Side-chain substitutions in a minibinder against a Rhodospirillales protein

The target is a protein from Rhodospirillales that contains a putative pyridoxamine 5'-phosphate oxidase domain. Its site is a surface of strands, bordered by loops and helices, with both nonpolar and charged side chains.

Target sequence: MDEGLASFLEEPVMIIVGTQADGYLPEIARAAGAVLEADRAALHLMVSAWQWPETIANLRANRRITATFSRPADYETYQLKGTVTAIAPPTLEQQARATRYLAEIGEVLAGFGLAPEISAPWRVARDLLALRFVPEAVFVQTPGATAGQKR

Starting binder, 90 residues: SSEKVKEAKRLIYQLAEKIIRGEDASQMLEDIQLAVLKAVEEAKDPEDKRKLKISKIVLFDIRAKLGAMEKKPSPENLKEALDKILAPIN

The predicted pose of the binder on its target:
């Protein structure tokens, strides 16, 4: 994973976690930030098990994850597909990252004119789990000529 | 004005129907996202601008859902999932 992509994934960007049940019911959840491992081979996504229990259940059943990262200001978007290799309580560092991310994404969305009450369902931090996510494919999803291209 | 907001909503519902029918909606999604981006930039009324930004986020959630589906769900499961995503623009 190159440095430019790695930097983008750790910005206060919108993070959508997509999963499917074995019966193919798709679930969409929000993550509360991402932390890359030092070698950039994996990242950790923090997700509220309280708010998104079906997403956690899907990951425990089949480990397949799609994470879509989108910067609200210009809609620059990347979609990462891969496998969750661990689900664990967050470390102190991961919890601190989630706290900082939720504050920062709240400010970004408020700058868009979305009052905190509108964005509150996307900023839940109750019962966070850290998902160790190993990316297997990266797609550009920024709207325009390159949308859908593998990176 | 509210006409751009109504058009964005109409296009998003048409997109959702195309997805539920199992049709390739990739180009339609692209066209709608670009149109909504332009509409957000051009909107002068603050309430219209706010509603268009909600449509922008709903379209992002639809794109994320389409990209997350590795196996094709039934039309009923697709409709259920899309109804949840579309709620903010109802």
């Amino acid at each position: 994973m190159d440095e430019g992509l790695a930097s983008f994934l750790e910005e206060p960007v919108m993070i959508i976690v997509g999963t499917q049940a074995d019966g193919y019911l798709p679930e969409i959840a929000r993550a509360a930030g991402a932390v890359l491992e030092a070698d950039r081979a994996a990242l950790h996504l923090m997700v509220s098990a309280w708010q998104w229990p079906e997403t956690i259940a899907n990951l425990r059943a089949n480990r397949r994850i799609t994470a879509t990262f989108s910067r609200p200001a210009d809609y620059e978007t990347y979609q990462l597909k891969g496998t969750v290799t661990a689900i664990a309580p967050p470390t102190l560092e991961q919890q601190a990252r989630a706290t900082r991310y939720l504050a920062e994404i709240g400010e970004v969305l408020a700058g868009f004119g979305l009052a905190p009450e509108i964005s509150a369902p996307w900023r839940v931090a109750r019962d966070l789990l850290a998902l160790r996510f190993v990316p297997e494919a990266v797609f550009v999803q920024t709207p325009g000529a390159t949308a859908g291209q593998k990176r | 004005s509210s006409e751009k907001v109504k058009e964005a909503k109409r296009l998003i519902y048409q997109l959702a129907e195309k997805i539920i029918r199992g049709e390739d909606a990739s180009q339609m999604l692209e066209d709608i996202q670009l149109a909504v981006l332009k509409a957000v930039e051009e909107a002068k009324d603050p309430e219209d601008k706010r509603k268009l930004k909600i449509s922008k986020i709903v379209l992002f959630d639809i794109r994320a859902k389409l990209g997350a589906m590795e196996k094709k769900p039934s039309p009923e499961n697709l409709k259920e999932a899309l109804d949840k995503i579309l709620a903010p623009i109802n």

The binder's third helix lies across the strands, setting Phe60 against the target's Met14 and Tyr75 and pairing Asp61 with the target's Arg30. Its second helix meets the target's Tyr75 and Pro143, while its fourth helix and the preceding loop cover the target's Tyr24 through Pro26.

All structures and changes in binding here are computed, not measured. Each step makes a substitution in the parent sequence, meaning the best binder so far.

Problem. Would the Leu37 to Met variant bind less well than the parent sequence?

Solution. No, it is predicted to bind about as well. On the second helix, methionine keeps leucine's contact with the target's Tyr75 and also reaches Pro143. However, the binder's Glu30 loses packing against the target's Pro143 and Gly144, and the binder's Gln33 loses its hydrogen bond to the target's Tyr75. Gains and losses may cancel, and Leu37 stays.

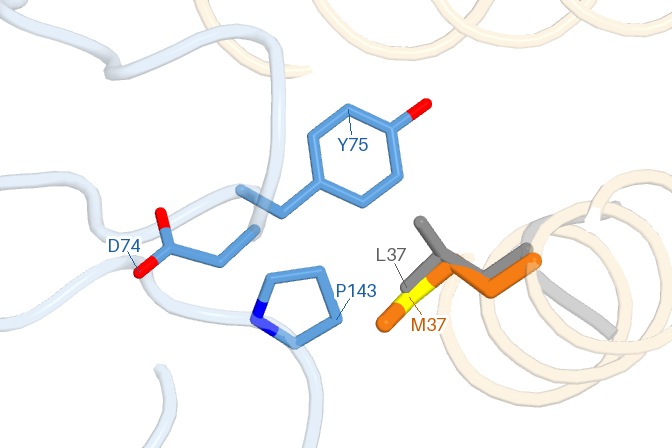
Leu37 to Met, with the old side chain gray, the new one orange, and the target's Asp74, Tyr75 and Pro143 blue. The close-ups each come from a single predicted structure, whose polar contacts are dashed; the text follows the consensus of the predictions, so the two can differ.

Problem. With Arg63 changed to Asn, would the binder hold the target more firmly?

Solution. No, the modelled hold is about as firm as before. Arginine, on the third helix, hydrogen-bonds to the target's Gln141, whereas the shorter asparagine only grazes that residue, Thr77 and Gln79. The bond appears dispensable, but the parent sequence is unchanged.

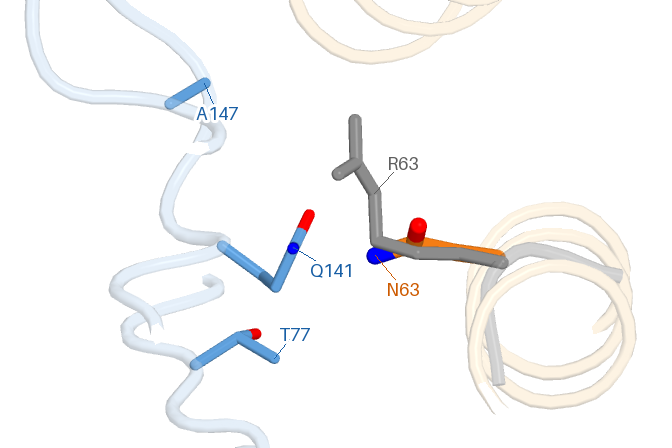
Arg63 to Asn, near the target's Thr77, Gln141 and Ala147.

Problem. Is binding impaired by Lys56 to Gly?

Solution. Not at all; predicted binding is greatly enhanced. This third-helix lysine lies against the target's Tyr75 and makes hydrogen bonds with it and with the backbone of Pro72. Glycine gives these up and scarcely meets Tyr75.

Around it, the binder's Leu37, Arg50 and Phe60 gain contact with the target's Asp74, Ile118 and Pro72, respectively. Phe60 also leaves the target's Ile16 and Thr68, and the binder's Gln33 loses its hydrogen bond to the target's Tyr75. Glycine usually destabilizes a helix, so a plausible inference is that removing a crowded side chain more than repays that cost by letting the neighbours settle. Gly56 is carried forward.

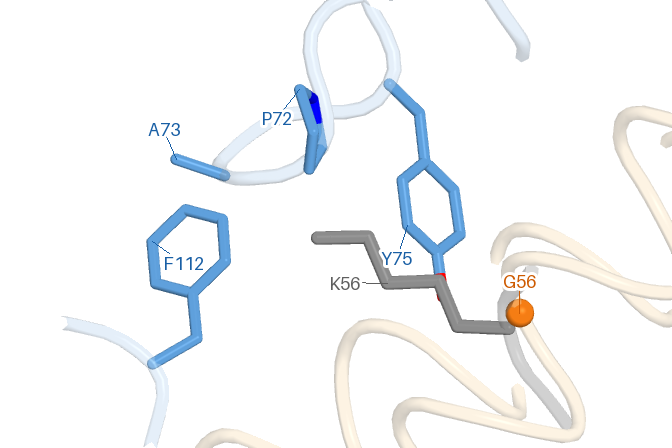
Lys56 to Gly, with the target's Pro72, Ala73, Tyr75 and Phe112.

Problem. Would the Glu30 to Asn variant bind less well than this new parent sequence?

Solution. No, it is expected to bind about as well. Asparagine, on the second helix, still rests against the target's Pro143 but lacks glutamate's hydrogen bond to the backbone of Gly144. That bond seems to add little, perhaps because water can replace it. Glu30 remains.

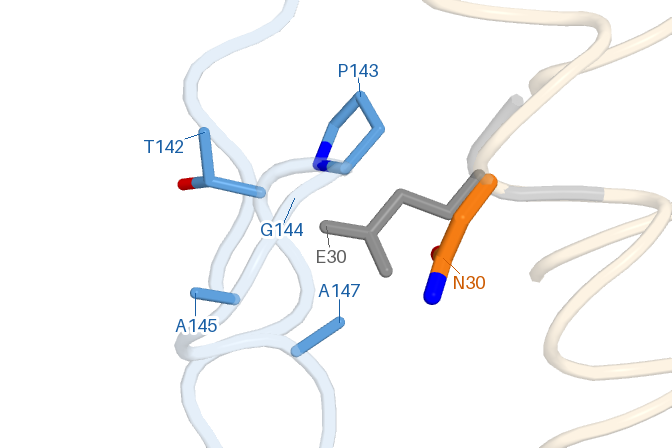
Glu30 to Asn, beside the target's Pro143, Gly144 and their neighbours.

Problem. Would changing Glu80 to Pro give a firmer hold?

Solution. No, the computed hold is much the same. Glutamate, on the fourth helix, only brushes the target's Leu25, and proline makes no lasting contact. The binder's Ala81 leaves the target's Pro26, while the binder's Glu70 gains a salt bridge to the target's Lys81. Proline can disrupt a helix, yet no net penalty shows here. Glu80 is kept.

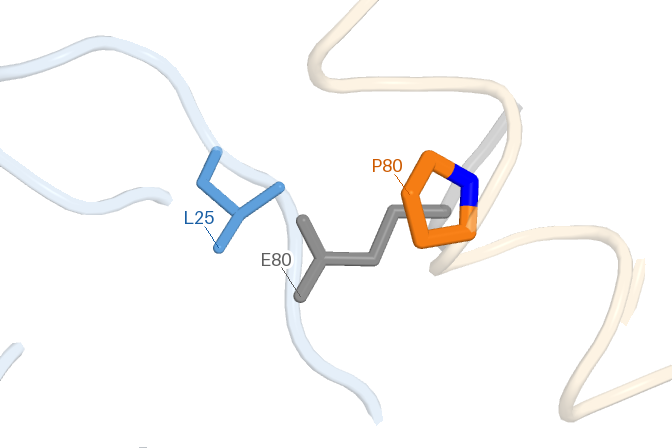
Glu80 to Pro, with the target's Leu25.

Problem. Is binding impaired by Lys65 to Leu?

Solution. No, predicted binding is enhanced. Lysine, on the third helix, lies against the target's Pro26 and Ile28 and hydrogen-bonds to the backbone of Pro26. Leucine loses the bond but keeps both nonpolar partners. Elsewhere, the binder's Glu80 settles against the target's Leu25, and the binder's Ala68 leaves the target's Thr19. Leucine probably suits this greasy patch because it covers it without drawing a charge away from water. Leu65 joins Gly56 in the parent sequence.

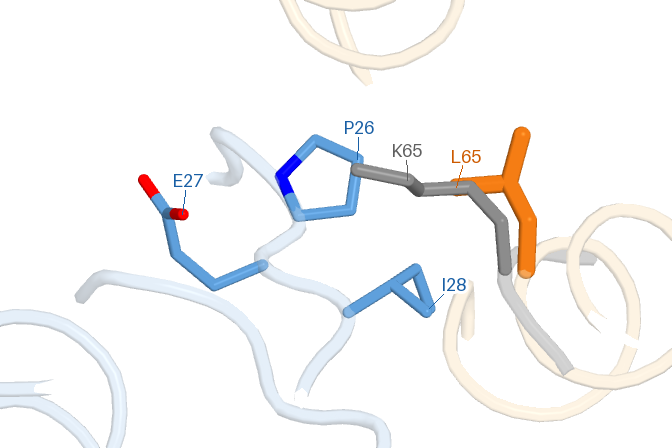
Lys65 to Leu, with the target's Pro26, Glu27 and Ile28.

Problem. Would the Glu70 to Asn variant bind less well than the parent sequence?

Solution. No, about as well, by prediction. This loop residue loses its salt bridge to the target's Arg64 but keeps its backbone hydrogen bond to the target's Gln20. The charge pair may be worth little, as is common where water competes. Glu70 stays.

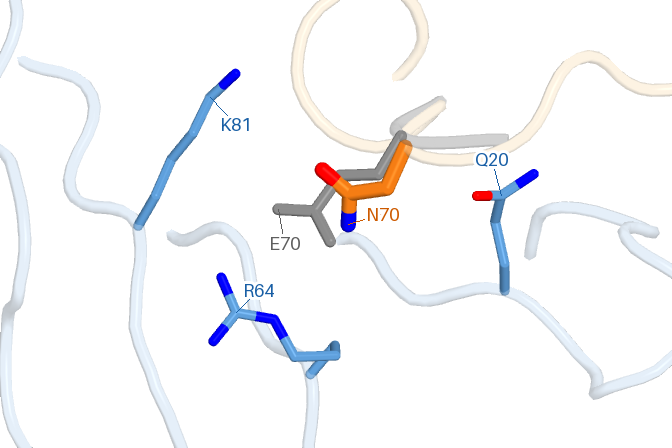
Glu70 to Asn, near the target's Gln20, Arg64 and Lys81.

Problem. With Arg63 changed to Ser, would the binder grip more firmly?

Solution. No, the modelled grip is about the same. Serine loses both the hydrogen bond and the packing with the target's Gln141, while its backbone still bonds to the target's Gln79. As with asparagine, a long side chain seems unnecessary. Arg63 is retained.

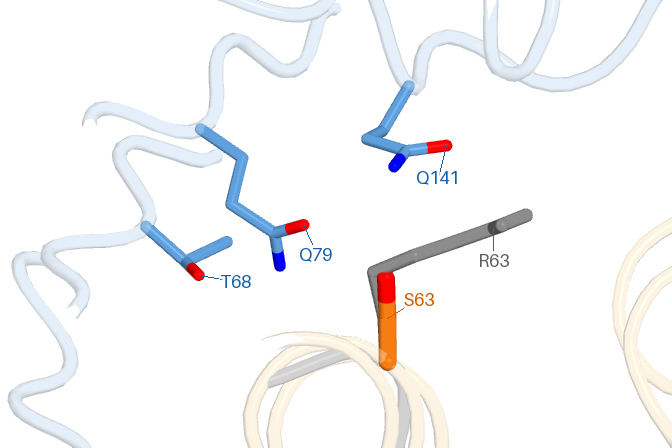
Arg63 to Ser, with the target's Thr68, Gln79 and Gln141.

Problem. Is binding impaired by Arg63 to Glu?

Solution. No, it is predicted to be preserved. Glutamate keeps the backbone bond to the target's Gln79 and touches Gln141, though without arginine's hydrogen bond to it. Both partners are neutral, which may be why reversing the charge matters so little. The parent sequence stands.

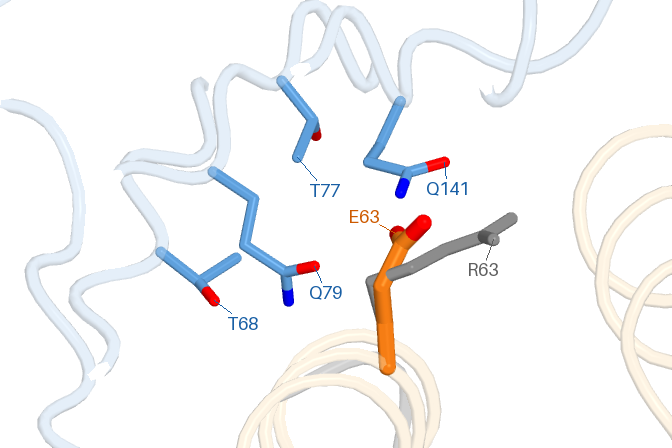
Arg63 to Glu, with the target's Thr68, Thr77, Gln79 and Gln141.

Problem. Would the Lys71 to Tyr variant bind less well?

Solution. No, computed binding is comparable. Either residue in this loop leans on the target's Tyr24 and bonds through its backbone to the target's Gln20. An aromatic ring apparently offers no more than lysine's hydrocarbon stem, and Lys71 remains.

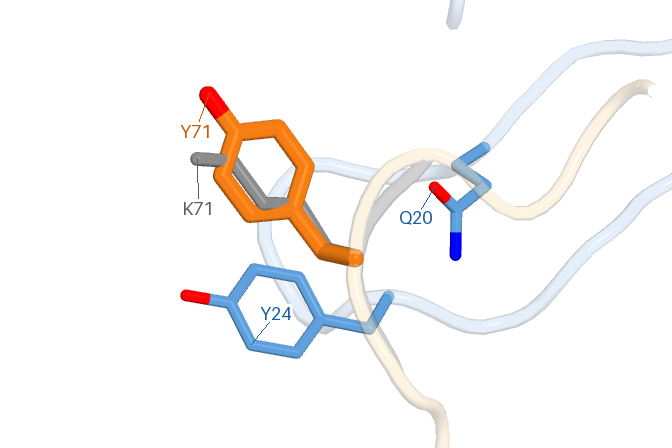
Lys71 to Tyr, beside the target's Gln20 and Tyr24.

Problem. Would changing Gly67 to Ser tighten the hold?

Solution. No, the expected hold is as before. Glycine, late in the third helix, makes backbone hydrogen bonds to the target's Thr66 and Lys81. Serine keeps the latter and trades the former for a side-chain bond to the target's Gln79. The binder's Phe60 gains contact with the target's Ile16 and the binder's Glu70 pairs with the target's Lys81, but the binder's Arg63 loses its bond to the target's Gln141. The exchange looks roughly even, and Gly67 stays.

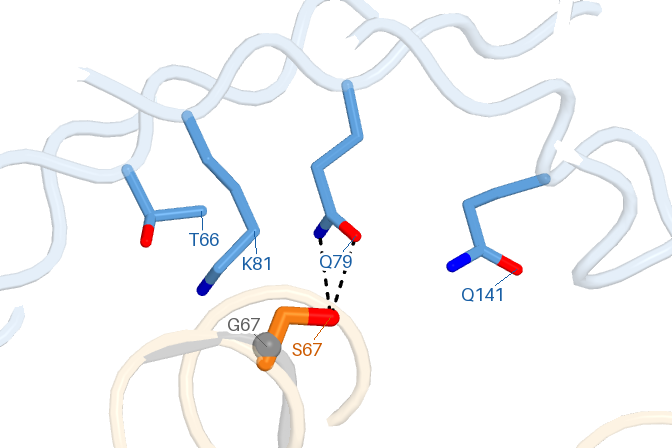
Gly67 to Ser, among the target's Thr66, Gln79, Lys81 and Gln141.

Problem. Is binding impaired by Glu80 to Leu?

Solution. No, modelled binding is preserved. Glutamate now rests against the target's Leu25, and leucine does the same without finding another partner. A greasier side chain does not seem sufficient in itself, and Glu80 is kept.

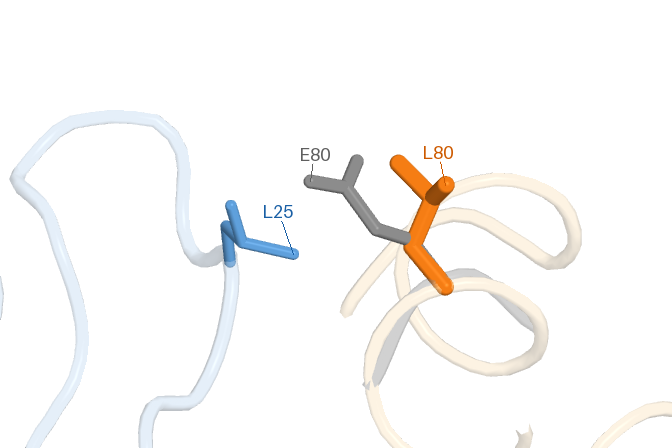
Glu80 to Leu, beside the target's Leu25.

Problem. Would the Lys71 to Glu variant bind less well than the parent sequence?

Solution. No, it is predicted to do about as well. The backbone bond to the target's Gln20 and the contact with Tyr24 both survive. Since positive, negative and aromatic residues fare alike, the loop's placement probably matters more than this side chain. Lys71 stays.

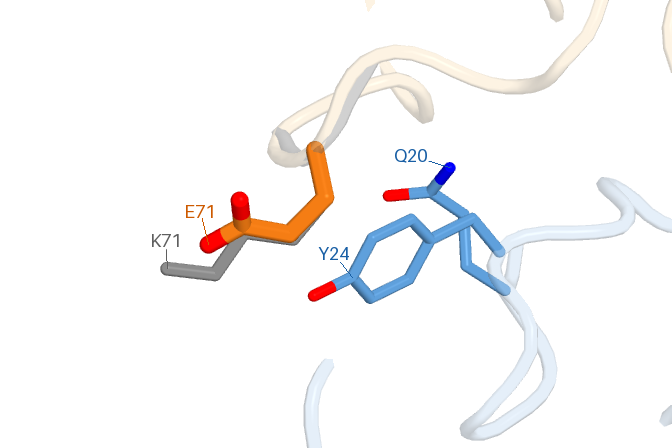
Lys71 to Glu, with the target's Gln20 and Tyr24.

Problem. With Lys53 changed to Val, would the binder hold on more firmly?

Solution. No, the computed hold is about as firm. Lysine, on the third helix, touches the target's Phe112 and hydrogen-bonds to its backbone. Valine loses the bond but contacts the target's Leu114 as well as Phe112. The added nonpolar contact may simply offset the loss. Lys53 remains.

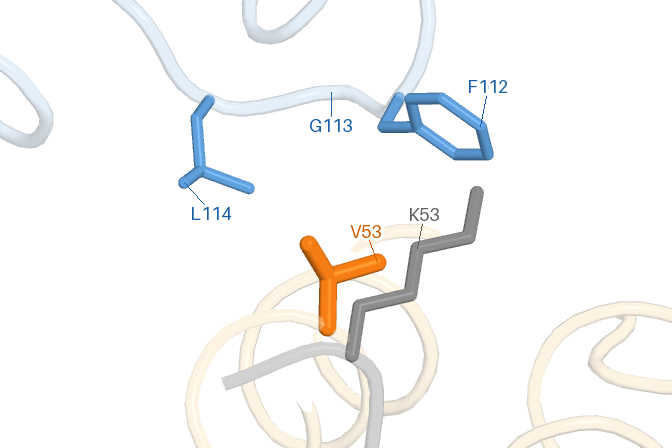
Lys53 to Val, near the target's Phe112, Gly113 and Leu114.

Problem. Is binding impaired by Gln33 to Tyr?

Solution. Yes, predicted binding is impaired. Glutamine, on the second helix, fits against the target's Tyr75 and Pro143, whereas tyrosine keeps only Pro143. The binder's Leu37 loses contact with the target's Asp74, and the binder's Glu30 shifts from the target's Pro143 to Ala147. A new bond from the binder's Arg63 to the backbone of the target's Gln141 apparently cannot compensate. The ring may be too bulky for the helix to sit as before. Gln33 is retained.

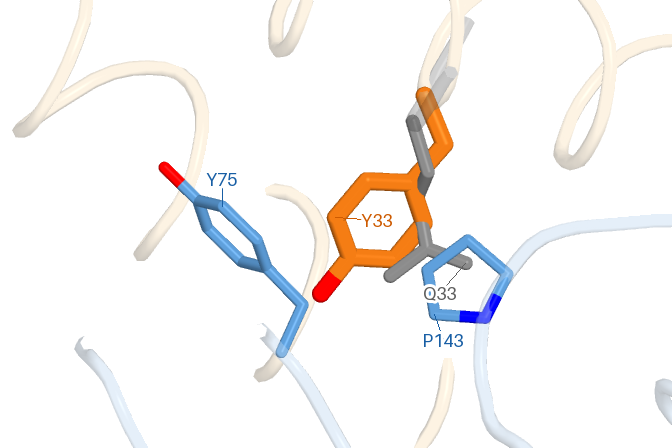
Gln33 to Tyr, with the target's Tyr75 and Pro143.

Problem. Would the Arg50 to Gln variant bind less well?

Solution. No, it is expected to bind about as well. In the current parent sequence, this third-helix arginine only skims the target's Gly113, Leu114 and Ile118. Glutamine nestles against Leu114 and hydrogen-bonds to the backbone of the target's Ala115. The contacts do not explain why no gain follows. Arg50 stays.

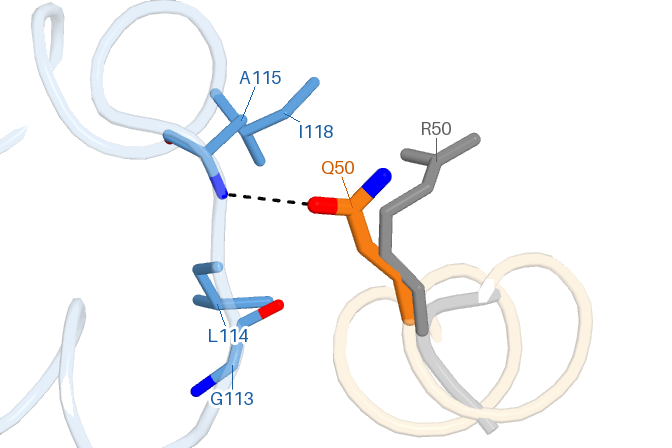
Arg50 to Gln, near the target's Gly113, Leu114, Ala115 and Ile118.

Problem. Would changing Arg50 to Ser give a firmer hold?

Solution. No, the predicted hold is much as before. Serine, like arginine, makes only glancing contact with the target's Gly113, Leu114 and Ile118, suggesting that this position bears little load. The parent sequence is unchanged.

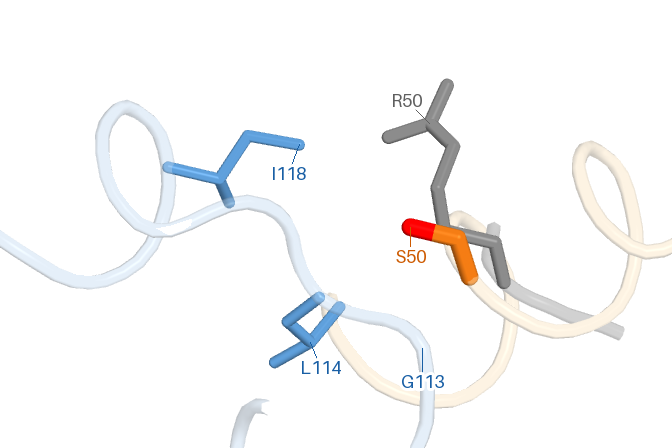
Arg50 to Ser, with the target's Gly113, Leu114 and Ile118.

The best design overall carries Lys56 to Gly and Lys65 to Leu. Its interface is modelled with confidence, and it is predicted to bind far better than the starting binder.

Final sequence: SSEKVKEAKRLIYQLAEKIIRGEDASQMLEDIQLAVLKAVEEAKDPEDKRKLKISGIVLFDIRALLGAMEKKPSPENLKEALDKILAPIN

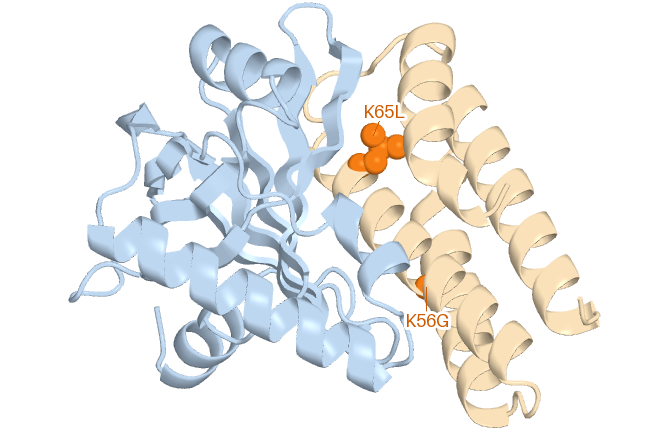
The final complex, with the target pale blue, the binder pale orange, and the substitutions Lys56 to Gly and Lys65 to Leu marked by orange spheres.

What, then, does this target want from a binder? The predictions favor a helix across its strands, with glycine rather than lysine at binder position 56, beside the target's Tyr75, and nonpolar leucine at 65, against the target's Pro26 and Ile28. Between them, the binder's aliphatic Ile57 meets the target's Met14 and Trp122, aromatic Phe60 meets the target's Met14, Pro72 and Tyr75, and acidic Asp61 pairs with the target's Arg30. These three are never varied, so their importance is inferred from contacts alone.

On the second helix, the predictions favor glutamine at 33 and accept leucine or methionine at 37, all touching the target's Tyr75. Binder positions 30, 50, 53, 63, 67, 70, 71 and 80 tolerate the substitutions tried without benefiting from them. The predictions argue against a bulky ring at 33, and against keeping lysine at 56 or 65 merely for its hydrogen bonds: at those positions, fit appears to count for more.